# Side-chain replacements in an antibody Fv against the molybdopterin synthase sulfur carrier subunit

Our target was the molybdopterin synthase sulfur carrier subunit: MAVEILYFAWVRQKVGKGAERIALPPGATDIAGLMAHLAAQSPGHAEAFAHGKQIRAAVNQEFVAPGHPVKDGDEVAFFPPVTGG

Our starting binder was this antibody Fv: VH: QVQLVQSGAEVKKPGASVKVSCKAFGYNFEFYNIHWVRQAPGQGLEWVGWILPSHDKTRYAQKFQGRVTMTRDTSISTAYMELSRLRSDDTAVYYCARSPFFRGPYLDSWGQGTMVTVSS VL: DIQMTQSPSSVSASVGDRVTIACQASQYSAGRFNWYQQRPGKAPQLLIYAASTLQSGVPSRFSGSGSGTDFTLTINSLQPEDFATYYCQQYYNGRLTFGGGTKLEIK

The site spanned target strands carrying Leu6, Phe8, Glu75, Ala77 and Phe79, and loops carrying Gln61, Glu62, Phe63 and Val82. Here H: and L: mark the binder's heavy and light chains, and unprefixed residues belong to the target. Numbering is sequential along each chain and follows no antibody scheme.

Every structure and binding effect was computed, not measured. Each design was built on, and compared with, the best one so far, which we'll call the working design.

## H:Phe31Ser/H:His55Tyr

This variant was predicted to engage the target far less strongly than the starting design did. H:Phe31, in CDR-H1, had rested against Phe8 and Val82. H:His55, in CDR-H2, had touched Leu6, Phe8 and Gly18 while hydrogen-bonding to the backbone of Tyr7 and Gly18. The variant could not be placed reliably, and we could not divide the blame between its replacements.

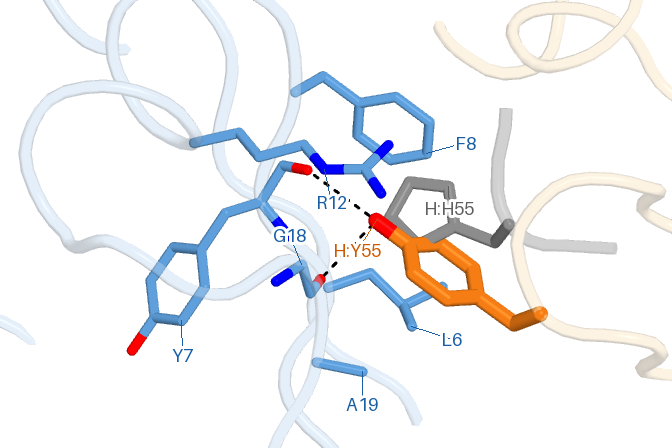
H:His55Tyr is shown with the old side chain gray, the new one orange, and target residues including Tyr7, Phe8 and Gly18 blue. Each close-up shows one of several predicted models, with close polar atoms joined by dashes; a bond that most other predictions lack is treated as absent in the text.

## H:Phe101Gln

With H:Phe101Gln in place, the binder underperformed the working design in the predictions. This CDR-H3 ring had lain against Leu6, Phe8 and Gln61. A flexible amide may have been a poor substitute for a flat ring, although the new pose was too uncertain to tell.

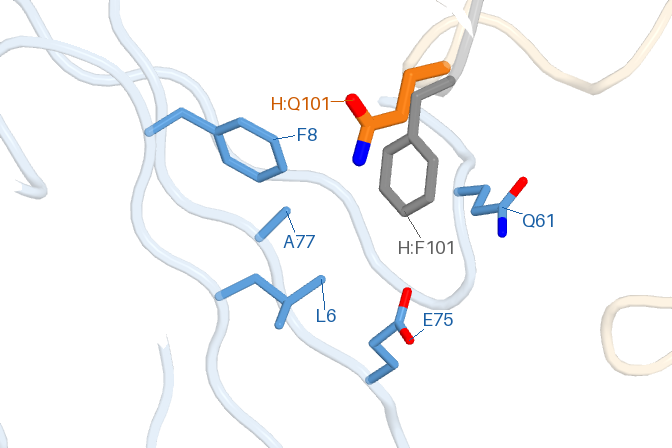
H:Phe101Gln is shown with Leu6, Phe8, Gln61 and Glu75.

## H:Phe102Pro

H:Phe102Pro left the Fv a far weaker predicted binder. The phenylalanine, also in CDR-H3, had nestled among Phe8, Phe63, Ala77 and Phe79. Proline removed the aromatic ring and constrained the backbone. Either could have mattered, but no dependable pose emerged.

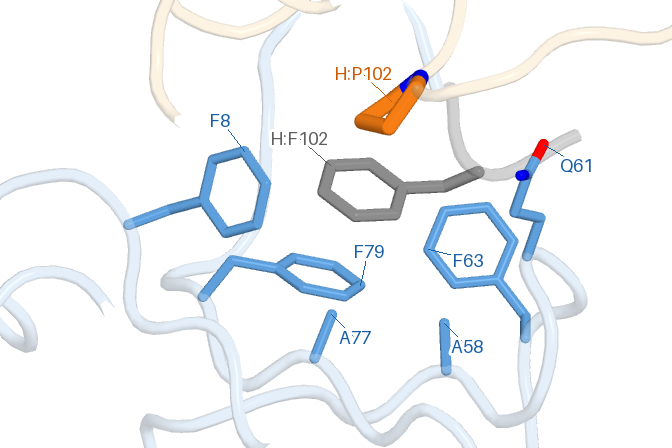
H:Phe102Pro is laid onto the earlier design's pose, beside Phe8, Phe63, Ala77 and Phe79.

## H:Pro100Phe

For computed binding, H:Pro100Phe was highly beneficial. The CDR-H3 proline had made no consistent contact, whereas phenylalanine reached Phe63 and Val82. Its neighbours gained too: H:Phe102 met Ala58, and backbone-to-backbone hydrogen bonds joined H:Phe102 to Phe63 and H:Arg103 to Gln61. The replacement probably both covered hydrophobic surface and freed the loop to align with the target's backbone. This became the working design.

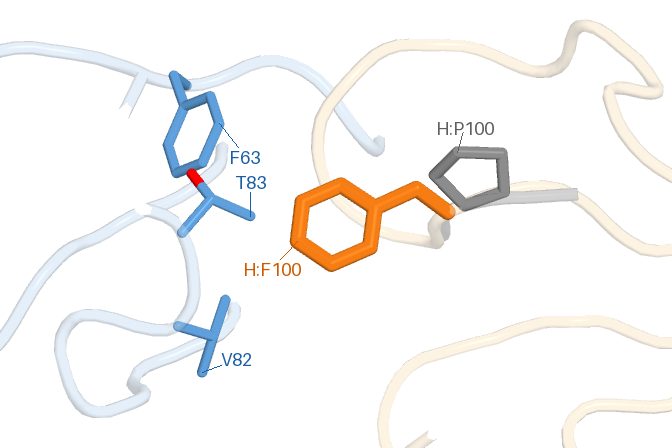
H:Pro100Phe is shown with Phe63, Val82 and Thr83.

## H:His55Met

Following H:His55Met, the target was expected to be bound far worse than by the working design. Methionine still touched Phe8 and Gly18, but lost Leu6 and the hydrogen bonds to the Tyr7 and Gly18 backbone. Hydrophobic bulk apparently could not stand in for histidine's ring nitrogens.

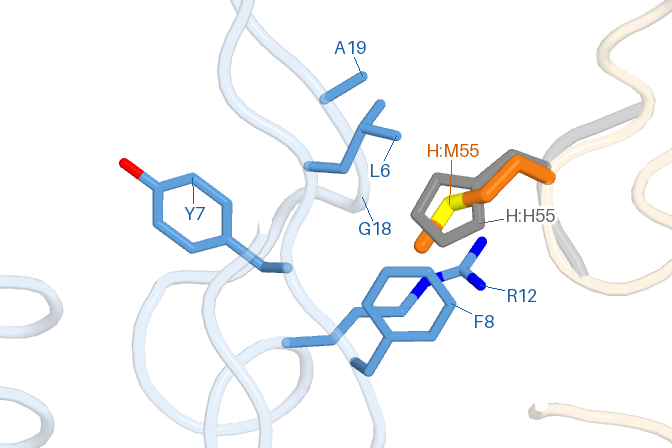
H:His55Met is shown with Leu6, Tyr7, Phe8 and Gly18.

## H:Phe102Leu

In the modelling, the H:Phe102Leu variant engaged the target far less strongly than the working design did. Leucine kept Ala58, Phe63 and Phe79 and added Gln61, but gave up Phe8, Ala77 and the backbone bond to Phe63. Nearby, H:Phe101 traded Leu6 and Gln61 for Phe79, and H:Gly104 lost its backbone bond to Gln61. A seemingly conservative replacement appeared to have unsettled the loop.

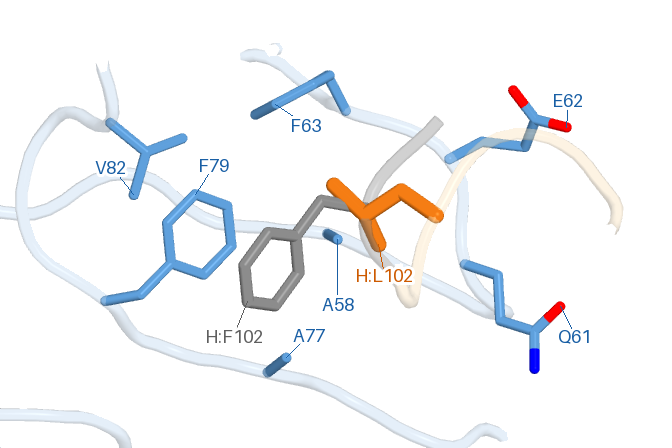
H:Phe102Leu is shown with Ala58, Gln61, Phe63 and Phe79.

## H:Arg103Ser

With H:Arg103Ser in place, the binder roughly matched the working design in predicted binding. Serine lost the packing against Phe63 but retained the backbone bond to Gln61, suggesting that this CDR-H3 position contributed mainly through its backbone. The working design kept its arginine.

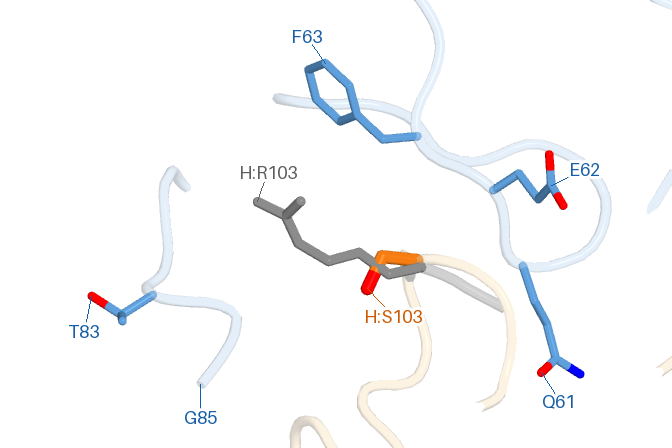
H:Arg103Ser is shown with Gln61, Glu62 and Phe63.

## H:His55Tyr/H:Phe102Asp

This pair made the Fv a far weaker binder by computation, with no trustworthy pose. It removed both the histidine that bonded to Tyr7 and Gly18 and the ring that sat among Phe8, Phe63 and Phe79. Tyrosine may have been too large, and aspartate costly to bury, but neither was tested alone.

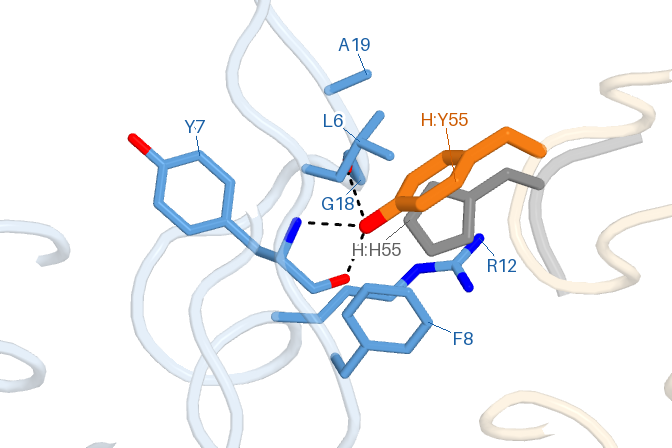
H:His55Tyr is shown with Leu6, Tyr7, Phe8 and Gly18.

## H:Leu52Phe

For predicted binding, H:Leu52Phe was very harmful. The CDR-H2 leucine had leaned on Phe8, as had several other binder side chains. A larger ring may have crowded them, though without a reliable structure that remained a guess.

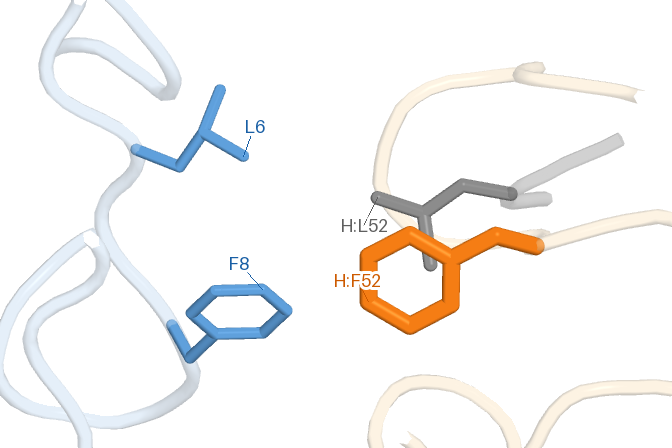
H:Leu52Phe is shown with Leu6 and Phe8.

## H:Phe102Val/H:Arg103Ser

After these replacements, the target was predicted to be bound worse than by the working design. Valine, like leucine, gained Gln61 but lost Phe8, Ala77 and the backbone bond to Phe63. H:Leu52 also came off Phe8, and H:Phe101 off Leu6 and Gln61. Serine preserved its position's contacts here and had changed little alone, so valine was the likelier cause.

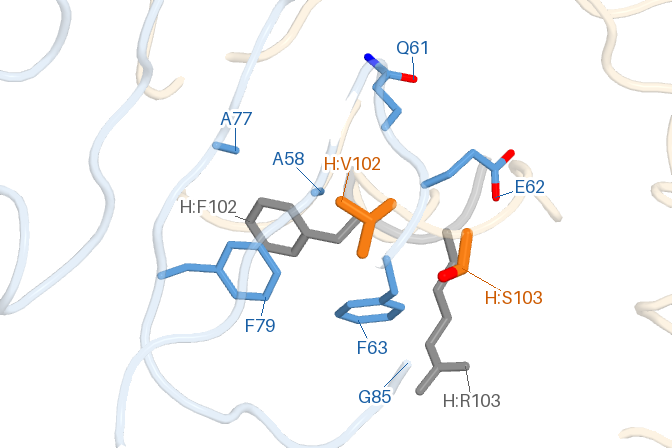
H:Phe102Val/H:Arg103Ser is shown with Ala58, Gln61, Phe63 and Phe79.

## H:Ser54Phe/L:Ala30Arg

This variant was computed to engage the target less strongly than the working design did. In CDR-H2, H:Ser54's backbone hydrogen bond to Arg12 gave way to phenylalanine packing against that residue. The CDR-L1 position made no lasting contact as either alanine or arginine. H:Glu30 even gained Phe8 and a salt bridge to Arg12, so the contacts did not clearly explain the decline.

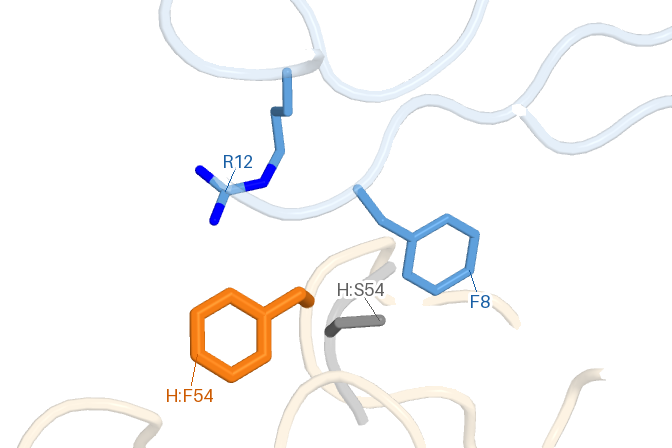
H:Ser54Phe is shown with Phe8 and Arg12.

## H:Phe102Ser

Carrying H:Phe102Ser, the modelled binder underperformed the working design. Serine held on to Phe79 and the backbone bond to Phe63 but shed the ring's other packing. Farther away, H:Glu30 and H:Phe31 lost Ala9, and H:Leu52 lost Phe8. The surviving bond, with H:Phe101 now reaching Ala77 and Phe79, may explain why serine cost less than leucine.

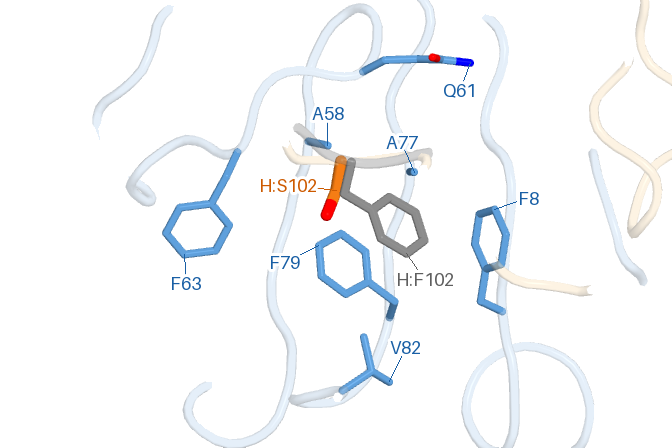
H:Phe102Ser is shown with Phe8, Phe63, Ala77 and Phe79.

## H:Phe101His

H:Phe101His left the Fv a stronger predicted binder. Histidine stayed against Gln61 and exchanged packing on Leu6 and Phe8 for a hydrogen bond to Glu75. Recall that glutamine had fared worse here, albeit before H:Pro100Phe was present. The position may therefore have favored a polar group held within a flat ring. This became the working design, with H:Pro100Phe retained.

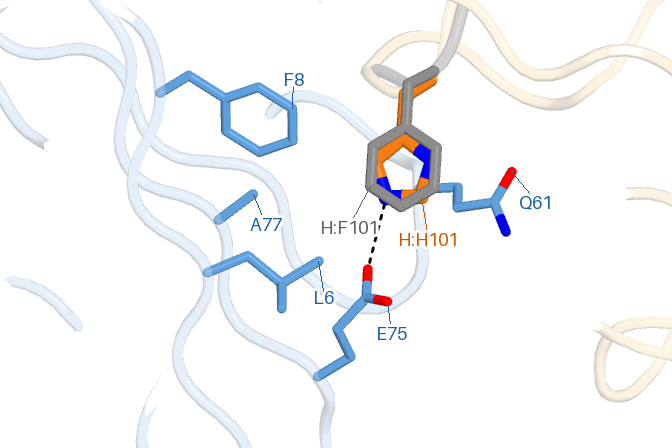
H:Phe101His is shown with Leu6, Phe8, Gln61 and Glu75.

## H:Leu52Ile/L:Tyr91His

For modelled binding, this pair was harmful. Isoleucine lost leucine's hold on Phe8 and only grazed Leu6, Gln61 and Glu75. In CDR-L3, tyrosine had brushed Asn60 and Gln61, and histidine merely brushed Asn60 and Glu62. H:His101 picked up Phe8, while H:Gly104 lost a backbone hydrogen bond to Glu62. Isoleucine's different branching may have fitted poorly, but its effect was not isolated.

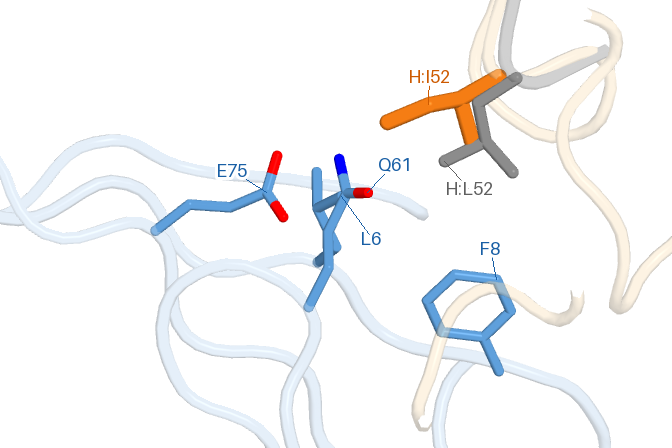
H:Leu52Ile is shown with Leu6, Phe8, Gln61 and Glu75.

## H:Pro105His/L:Tyr91Phe

Following these replacements, the target was expected to be bound better than by the working design. L:Phe91 settled against Gln61, which tyrosine had only skimmed. In CDR-H3, H:Pro105 had lightly touched Gln61, whereas histidine found no steady partner, and H:Gly104 lost its bond to Glu62. Dropping the hydroxyl may have allowed closer packing, or removing proline may have relaxed the loop. Neither could be credited alone, and both were carried forward.

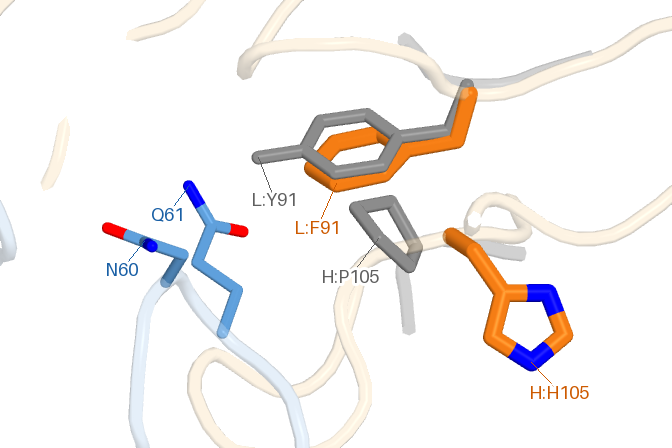
H:Pro105His/L:Tyr91Phe is shown with Asn60 and Gln61.

## H:Pro100Phe/H:Phe101His/H:Pro105His/L:Tyr91Phe

Together, these replacements gave the best design overall, predicted to bind far better than the start: VH: QVQLVQSGAEVKKPGASVKVSCKAFGYNFEFYNIHWVRQAPGQGLEWVGWILPSHDKTRYAQKFQGRVTMTRDTSISTAYMELSRLRSDDTAVYYCARSFHFRGHYLDSWGQGTMVTVSS VL: DIQMTQSPSSVSASVGDRVTIACQASQYSAGRFNWYQQRPGKAPQLLIYAASTLQSGVPSRFSGSGSGTDFTLTINSLQPEDFATYYCQQFYNGRLTFGGGTKLEIK

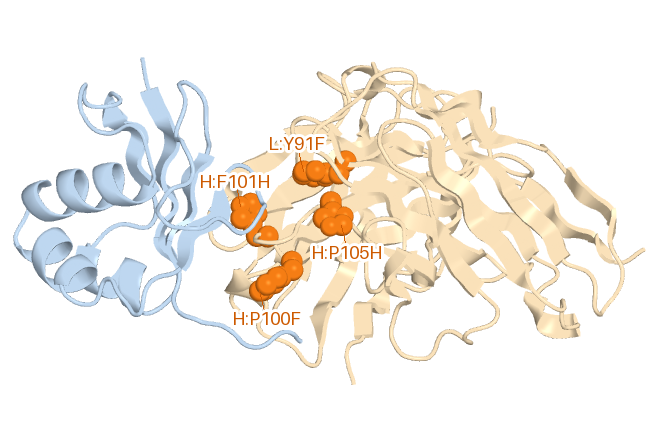
The whole final complex is shown with the target pale blue, the binder pale orange, and side chains that differ from the start as orange spheres.

So what did this target want? The predictions favored aromatic CDR-H3 side chains on its hydrophobic surface, with H:Phe100 against Phe63 and Val82, and H:Phe102 among Phe8, Ala58, Phe63, Ala77 and Phe79. They favored histidine where packing met a polar partner: H:His55 at the Tyr7 and Gly18 backbone, and H:His101 at Glu75. Leucine suited H:52 beside Phe8, while L:Phe91 against Gln61 was supported only in company with H:His105.

In the confidently modelled final interface, the backbone from H:Phe102 to H:Gly104 hydrogen-bonded to that of Phe63 and Gln61, and H:103 had earlier tolerated serine. Salt bridges linked H:Lys57 to Glu4 and Glu75, and L:Arg32 to Glu62, though their worth went untested.

The predictions argued against giving up the ring at H:102, even for another hydrophobic side chain, and against methionine at H:55, glutamine at H:101 and phenylalanine at H:52.